# Notes on a Nanobody Interface with a DUF4160 Domain-Containing Protein

The target is a DUF4160 domain-containing protein, and the binder is a nanobody, a single antibody domain that reaches its target mainly through three loops, CDR1, CDR2 and CDR3. The site poses a mixed chemical problem. Helices offer a nonpolar patch of leucine and alanine, a proline-rich stretch runs beside it, and charged side chains, mostly acidic, surround both. A binder has to cover the greasy surface without leaving charges unmatched. Every structure and binding effect described here is a computer prediction; none has been measured at the bench.

Target sequence: MPRISEFYGIAVYIYYRDHNPPYFHAIYGDSEAVIDIRSGAILEGSLPRRAGKLVAEWRELHRDELLADWALAESQQPLLPIEPLD

Starting nanobody sequence: QVQLVESGGGLAKPGGSLRLSCVATGTLSSMNLMGWYRQAPGKDRELVAEILTPRATRYADSVKGRFTISRDDAKNAVYLQMSDLKSEDTAVYYCNIKDFYDTGYRVTITEYWGQGTRVTVSS

Predicted structure:
């Protein structure tokens, strides 16, 4: 599963299954969350408070890129890497 | 409908440079991925480079450090600056645009292709 971004020990993936709304996975240590790309809501799992805040900030900056990657994944096309959070 | 007009191909020597241009006519959405693919005789078409934003780009490993993709949204144009050309870069280069349309429920892709511009690198 290719990693589309990584920052502050957080790894981000898009893994398309057959589901809407568009979402992404964020992994930090033993924690994993599935996050709605459009709203930022956690759909499954959890993240520690600081990791969750960093992921939320990153999602806001890259929402359009995440949506494009979701559409590429749905079409079984290679995903674009997304700039890490500074 | 959207049509892609490519230019800038031609003959180059090893170590030389070329700049490909592609201009889209018609209306694109605000979210589109512009890129260049190439196909050498007897080979499959392969991605060369693509750009969503100036900070969201991808390059084939074989061209990293030698080619640079850029876009001009005012002109609906995408460019490929090719430097340090090698014989292996000889191919027909195709402009490609993936136009993303967000319905609010899903994001769909309409894909456009240019006719191709030939690049020949030989001594």
């Amino acid at each position: 599963m290719p990693r589309i971004s990584e920052f502050y020990g957080i790894a981000v993936y898009i893994y398309y299954r057959d589901h809407n709304p568009p979402y992404f996975h964020a992994i930090y240590g033993d924690s994993e969350a599935v996050i709605d790309i459009r709203s930022g809501a956690i759909l499954e799992g959890s993240l520690p408070r600081r990791a969750g805040k960093l992921v939320a900030e990153w999602r806001e900056l890259h929402r359009d890129e995440l949506l494009a990657d979701w559409a590429l994944a749905e079409s079984q096309q290679p995903l674009l890497p997304i700039e890490p959070l500074d | 409908q959207v049509q892609l007009v490519e230019s800038g191909g031609g003959l180059a020597k090893p170590g030389g440079s070329l700049r490909l241009s592609c201009v889209a006519t018609g209306t694109l959405s605000s979210m589109n991925l512009m890129g260049w693919y190439r196909q050498a005789p007897g080979k499959d078409r392969e991605l060369v480079a693509e750009i969503l934003t100036p900070r969201a780009t991808r390059y084939a490993d074989s061209v990293k450090g030698r080619f640079t993709i850029s876009r001009d949204d005012a002109k609906n144009a995408v460019y490929l600056q090719m430097s340090d050309l090698k014989s292996e870069d000889t191919a027909v280069y195709y402009c490609n645009i993936k136009d993303f349309y967000d319905t609010g429920y899903r994001v769909t892709i309409t894909e456009y292709w240019g006719q191709g511009t030939r690049v020949t690198v030989s001594s």

Residues are numbered sequentially along each chain as shown, not by an antibody scheme. In the starting model, binder residues Leu33, Leu52, Phe100, Val107 and Ile109 cover the target's nonpolar patch, built from Leu67, Ala68, Ala71, Leu72 and Leu80. Binder Asp102 forms a salt bridge with target Arg38, and binder Arg106 forms one with target Glu74. Each trial alters the best design so far, called the baseline, and a variant becomes the new baseline only if its predicted affinity is higher.

1. Trial 1 makes the substitution I109A in CDR3. In the baseline, Ile109 lies against target Ala71 and Leu72. Predicted affinity is lower, and the baseline stays. Ala109 keeps no steady contact with the target, probably because its side chain is too small to replace the nonpolar surface of isoleucine.

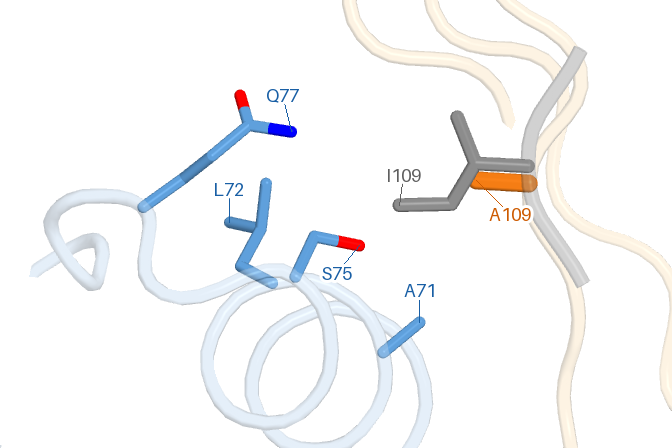
Close-up of I109A with target residues Ala71, Leu72, Ser75 and Gln77; the old side chain is gray, the new one orange and the target's residues blue. These views use one predicted model apiece and draw its polar contacts as dashes; some don't hold up in repeat predictions, and the text doesn't count them.

2. Trial 2 makes the substitution R55Y in CDR2. Arg55 rests against target Glu83, with no salt bridge in the model. Predicted affinity is higher, so R55Y joins the baseline. Tyr55 touches Pro81, Ile82, Glu83 and Pro84, while binder Glu50 loses its contact with Leu80. A likely reason is that an aromatic ring suits this largely nonpolar stretch better than a charged chain does.

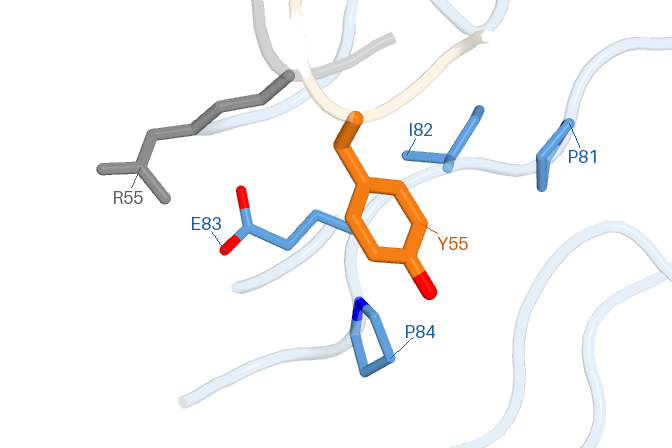
Close-up of R55Y with target residues Pro81, Ile82, Glu83 and Pro84.

3. Trial 3 makes the substitution L52E in CDR2. Leu52 sits against target Glu65 and Leu80. With glutamate there, predicted affinity is much lower, and the baseline stays. The model no longer places the binder with confidence, so there are no new contacts to read. The new negative charge would probably be repelled by acidic Glu65 and poorly matched to Leu80.

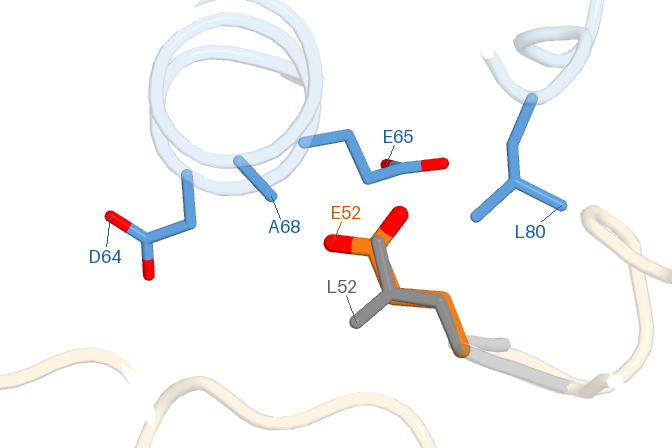
Close-up of L52E, the variant laid onto the earlier design's pose, with target residues Asp64, Glu65, Ala68 and Leu80.

4. Trial 4 returns to position 109 with I109F. Ile109 still covers target Ala71 and Leu72. Predicted affinity is essentially unchanged, and the baseline stays. Phe109 keeps Ala71 but exchanges Leu72 for Ser75, and binder Lys98 loses its contact with Gln77. Phenylalanine is also large and nonpolar, which may be why it serves about as well as isoleucine.

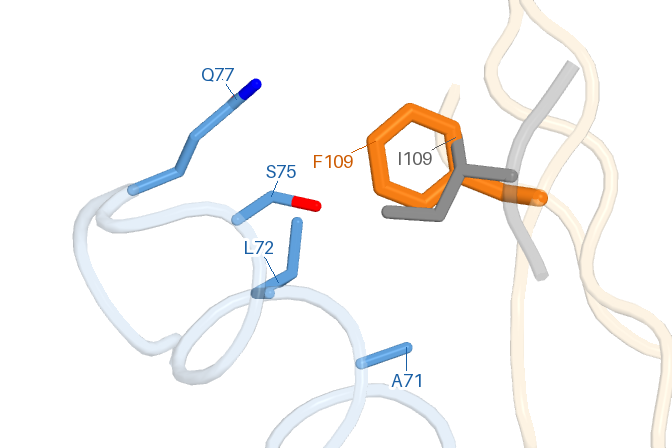
Close-up of I109F with target residues Ala71, Leu72, Ser75 and Gln77.

5. Trial 5 combines L33Q + V107N + I109V. In the baseline, Leu33 touches target Leu72 and Leu80, Val107 touches Leu67 and Ala71, and Ile109 touches Ala71 and Leu72. Predicted affinity is much lower, and the baseline stays. Gln33 keeps only Leu80. The Asn107 side chain hydrogen-bonds to the backbone of Leu67 but no longer reaches Ala71, and Val109 makes only marginal contact with Ala71 and Ser75. The binder also shifts, and Arg106 loses its salt bridge with Glu74. Placing two polar side chains on a nonpolar patch is a plausible cause, though the three effects cannot be separated.

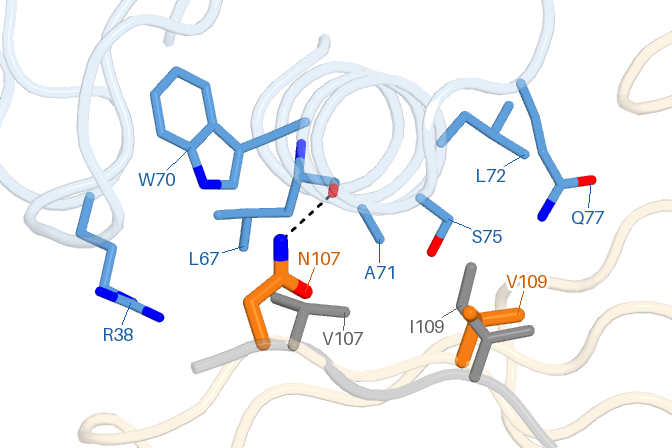
Close-up of V107N and I109V with target residues Arg38, Leu67, Trp70, Ala71, Leu72, Ser75 and Gln77.

6. Trial 6 makes the substitution L52F. Leu52 again starts against target Glu65 and Leu80. Predicted affinity is about the same, and the baseline stays. Phe52 keeps both contacts and adds Ala68, but Arg58 loses Leu80 and Lys98 loses Gln77. The larger side chain's gain may simply be offset by those losses.

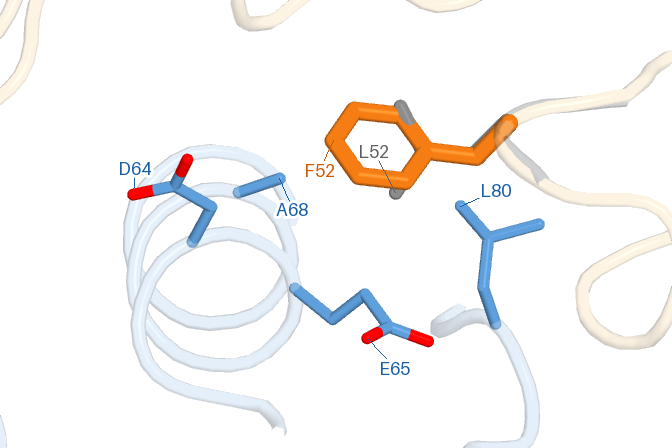
Close-up of L52F with target residues Asp64, Glu65, Ala68 and Leu80.

7. Trial 7 combines four CDR3 substitutions, F100Y + G104K + Y105L + I109M. Phe100 covers target Ala68, Ala71 and Leu72; the backbone of Gly104 hydrogen-bonds to Arg38; Tyr105 lies on Asn20; and Ile109 covers Ala71 and Leu72. Predicted affinity is lower, and the baseline stays. Tyr100 loses Leu72, Met109 has no steady contact, and Leu105 only grazes Asn20 and Arg38, while Lys104 keeps the backbone hydrogen bond. Reduced nonpolar contact with Leu72 is a reasonable suspect, but no single substitution can be blamed.

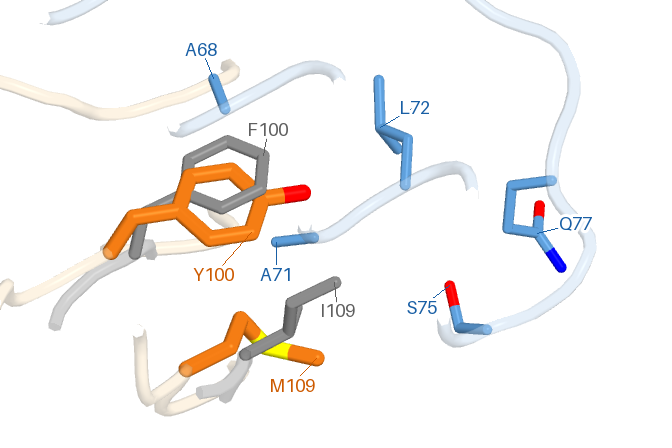
Close-up of F100Y and I109M with target residues Ala68, Ala71, Leu72, Ser75 and Gln77.

8. Trial 8 combines L52P + G104N + Y105F. The old residues are familiar: Leu52 on target Glu65 and Leu80, the Gly104 backbone bonded to Arg38, and Tyr105 on Asn20. Predicted affinity is much lower, and the baseline stays. Pro52 retains only Leu80, Asn104 keeps its backbone hydrogen bond, and Phe105 makes slight contact with Asn20 and Arg38. Elsewhere, Leu33 loses Leu72, and Arg58 loses both Pro78 and Leu80. Proline's rigidity may disturb CDR2, although the trial does not isolate it.

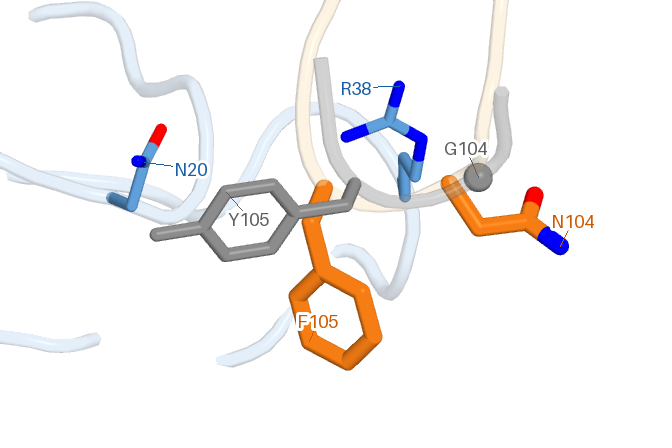
Close-up of Y105F and G104N with target residues Asn20 and Arg38.

9. Trial 9 combines S30K + L52F + T57I + Y105G. Ser30 has no steady contact, Leu52 touches target Glu65 and Leu80, Thr57 only grazes Leu80 and Pro81, and Tyr105 lies on Asn20. Predicted affinity is higher, and all four substitutions enter the baseline. Lys30 forms a salt bridge with Asp64, Phe52 adds Ala68, and Ala56 gains Leu80 and Pro81. Ile57 has no steady contact, and Gly105 barely meets Pro22 and Arg38. Leu33 loses Leu72, and Arg58 loses Leu80. Since L52F alone changes little in trial 6, the gain probably depends on the other substitutions or on the combination.

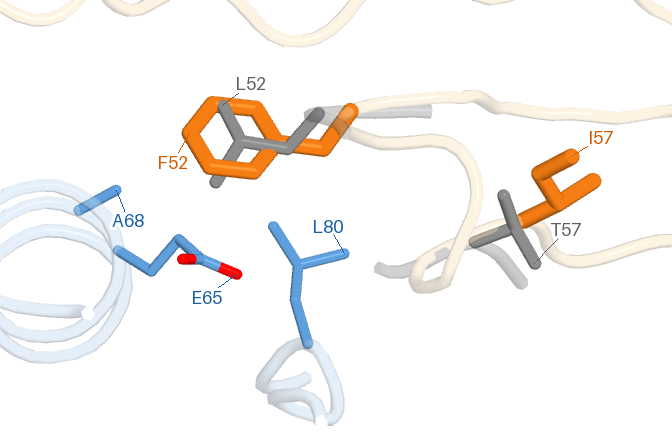
Close-up of L52F and T57I with target residues Glu65, Ala68 and Leu80.

10. Trial 10 makes the substitution R58K in CDR2. In this baseline, Arg58 makes only slight contact with target Pro78. Predicted affinity is about the same, and the baseline stays. Lys58 has no steady contact, and Ala56 loses Leu80. Both side chains are positively charged, and the old one contributes little contact here, which fits the small effect.

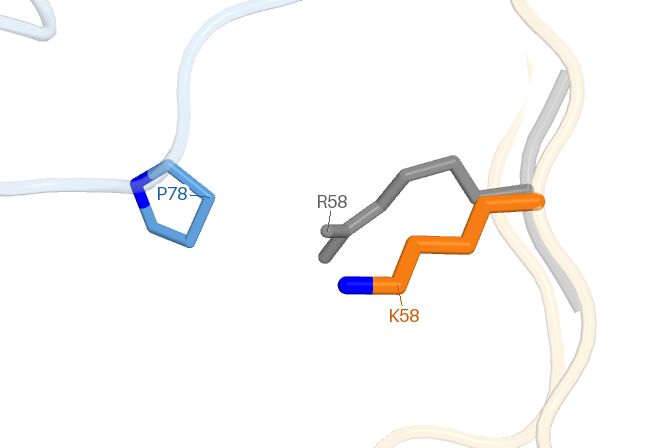
Close-up of R58K with target residue Pro78.

11. Trial 11 makes the substitution M31R in CDR1. Met31 lies against target Asp64. Predicted affinity barely moves, and the baseline stays. Arg31 keeps that contact and adds a salt bridge with Asp64. Lys30 already pairs with the same aspartate, so a second positive charge may be largely redundant.

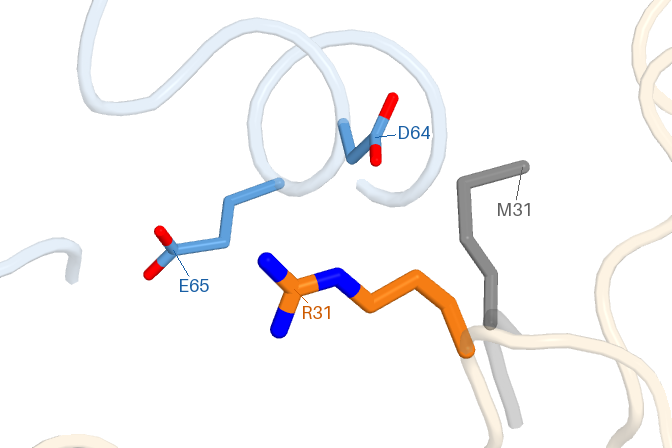
Close-up of M31R with target residues Asp64 and Glu65.

12. Trial 12 combines Y55I + F100Y + D102E + G104E. Tyr55 touches target Pro81, Ile82, Glu83 and Pro84; Phe100 covers Ala68, Ala71 and Leu72; Asp102 forms salt bridges with Arg38 and Arg63; and the Gly104 backbone hydrogen-bonds to Arg38. Predicted affinity is much lower, and the baseline stays. The binder has no reliable placement in the model, so contacts cannot explain the drop or assign it to one of the four.

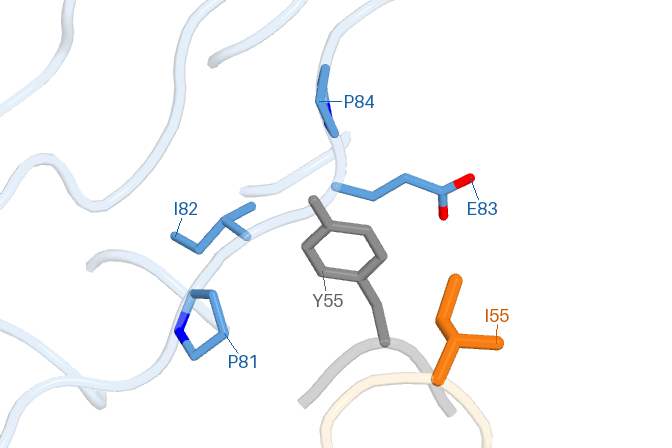
Close-up of Y55I, the variant laid onto the earlier design's pose, with target residues Pro81, Ile82, Glu83 and Pro84.

13. Trial 13 combines Y55N + R58W + F100Y. Tyr55 and Phe100 start with the contacts just described, and Arg58 grazes target Pro78. Predicted affinity is much lower, and the baseline stays. Again the model settles on no trustworthy arrangement. Asparagine gives up the aromatic surface of Tyr55, which may contribute, but the share of each substitution is unknown.

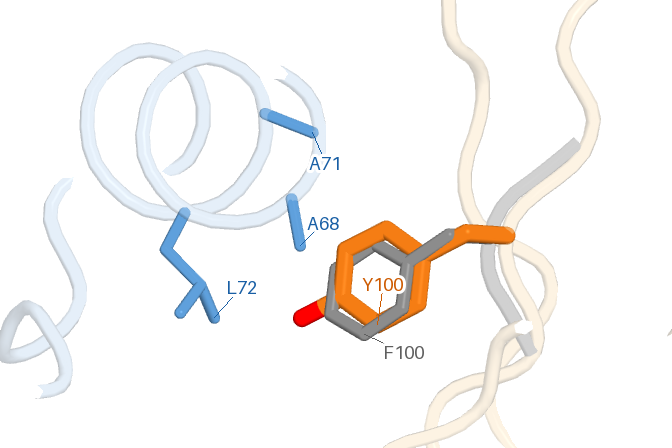
Close-up of F100Y with target residues Ala68, Ala71 and Leu72.

14. Trial 14 tests position 100 alone, with F100S. Phe100 covers target Ala68, Ala71 and Leu72. Predicted affinity is much lower, and the baseline stays. Ser100 makes only faint contact with Ala68 and Ala71, and a new backbone hydrogen bond from Gly105 to Arg38 does not compensate. Serine is small and polar, so it probably cannot replace phenylalanine on this nonpolar patch.

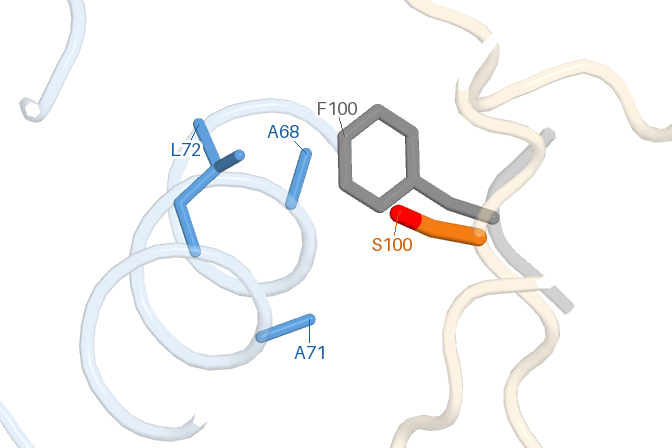
Close-up of F100S with target residues Ala68, Ala71 and Leu72.

15. Trial 15 combines K30S + T53S + I109F. Lys30 holds its salt bridge with target Asp64, Thr53 touches Glu65, and Ile109 covers Ala71 and Leu72. Predicted affinity is higher, and all three substitutions enter the baseline. Ser30 has no steady contact, Ser53 hydrogen-bonds to Glu65, and Phe109 touches Ala71 and Ser75. Leu33 regains Leu72, Glu50 regains Leu80, and Phe52 adds Asp64, while Tyr55 gives up Pro81, Ile82 and Pro84 but keeps Glu83. The recovered nonpolar contacts may outweigh the lost ion pair, though the trial does not say which substitution matters most.

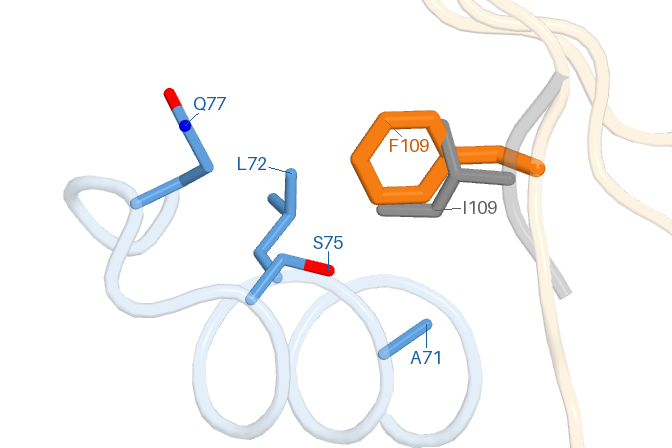
Close-up of I109F with target residues Ala71, Leu72, Ser75 and Gln77.

16. Trial 16 combines A56R + G104D + G105P + R106Y. Ala56 touches target Leu80, the backbones of Gly104 and Gly105 hydrogen-bond to Arg38, and Arg106 forms a salt bridge with Glu74. Predicted affinity is much lower, and the baseline stays. Arg56 pairs with Glu65 and Glu83, Asp104 pairs with Arg38, and the backbones of Pro105 and Tyr106 hydrogen-bond to Arg38. Against this, the Glu74 salt bridge disappears, Leu33 loses Leu72, Phe52 loses Asp64, and Ser53 loses its hydrogen bond to Glu65. Those losses may outweigh the new ion pairs, but the contacts alone do not settle it.

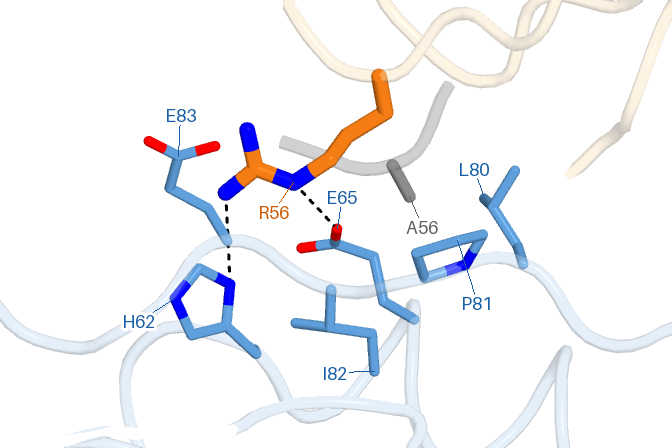
Close-up of A56R with target residues His62, Glu65, Leu80, Pro81, Ile82 and Glu83.

17. Trial 17 combines A56L + R58W + D102W. Ala56 touches target Leu80, Arg58 touches Pro78 and Pro81, and Asp102 forms a salt bridge with Arg38. Predicted affinity is much lower, and the baseline stays. The binder adopts a different pose, with Leu56 against Trp70 and Ala71, Trp58 against Arg38, and Trp102 without steady contact. Replacing Asp102 with a neutral residue removes Arg38's charged partner, a possible factor among three changes.

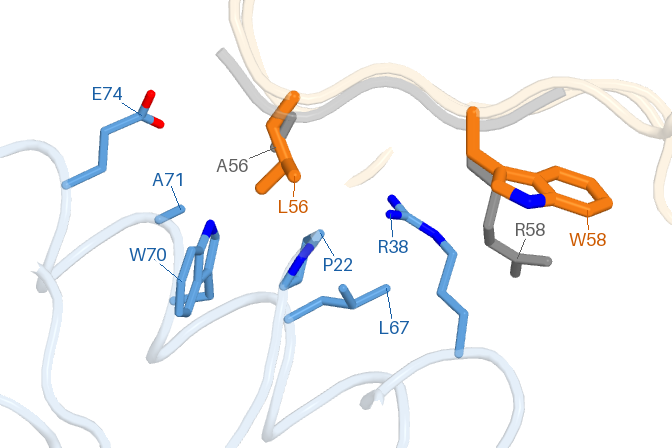
Close-up of A56L and R58W, the old binder laid onto the new pose, with target residues Pro22, Arg38, Leu67, Trp70, Ala71 and Glu74.

The best design is therefore the one from trial 15. It differs from the start by L52F + T53S + R55Y + T57I + Y105G + I109F, with position 30 back to serine. Its predicted affinity is much higher than that of the start, and its modelled interface is confident.

Final nanobody sequence: QVQLVESGGGLAKPGGSLRLSCVATGTLSSMNLMGWYRQAPGKDRELVAEIFSPYAIRYADSVKGRFTISRDDAKNAVYLQMSDLKSEDTAVYYCNIKDFYDTGGRVTFTEYWGQGTRVTVSS

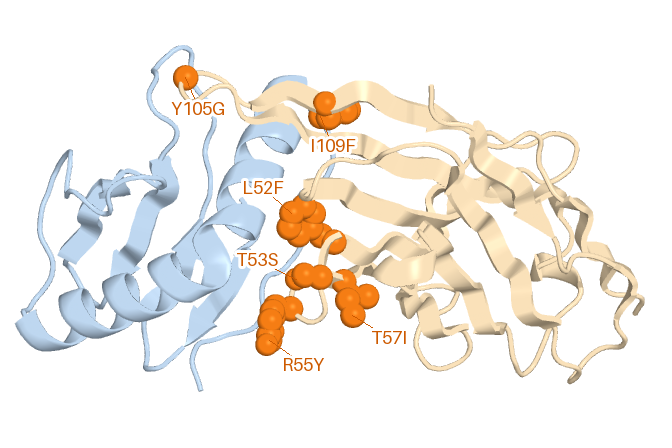
The whole final complex, with the target in pale blue, the binder in pale orange and the side chains that differ from the start as orange spheres.

What this target wants, according to the predictions, is a nonpolar core with a few well-placed polar contacts. Binder position 100 gives the clearest lesson: phenylalanine is favored on Ala68, Ala71 and Leu72, serine costs much, and tyrosine appears only in losing combinations. Position 109 needs nonpolar bulk; isoleucine and phenylalanine perform alike when compared directly, while alanine is too small. Position 52 accepts leucine or phenylalanine but not glutamate beside Glu65. At position 55, tyrosine is favored over arginine.

Other lessons are less certain, because they rest on combined substitutions. It seems prudent to keep Leu33 and Val107 nonpolar, Ala56 small, Asp102 facing Arg38 and Arg106 facing Glu74. Glycine at 104 and 105 is compatible with backbone hydrogen bonds to Arg38. Position 58 tolerates lysine in place of arginine, but tryptophan occurs only in losing combinations. A positive charge near Asp64, from position 30 or 31, appears optional. The predictions favor avoiding polar replacements in the nonpolar core, and they warn against counting new salt bridges as gains when established contacts are lost.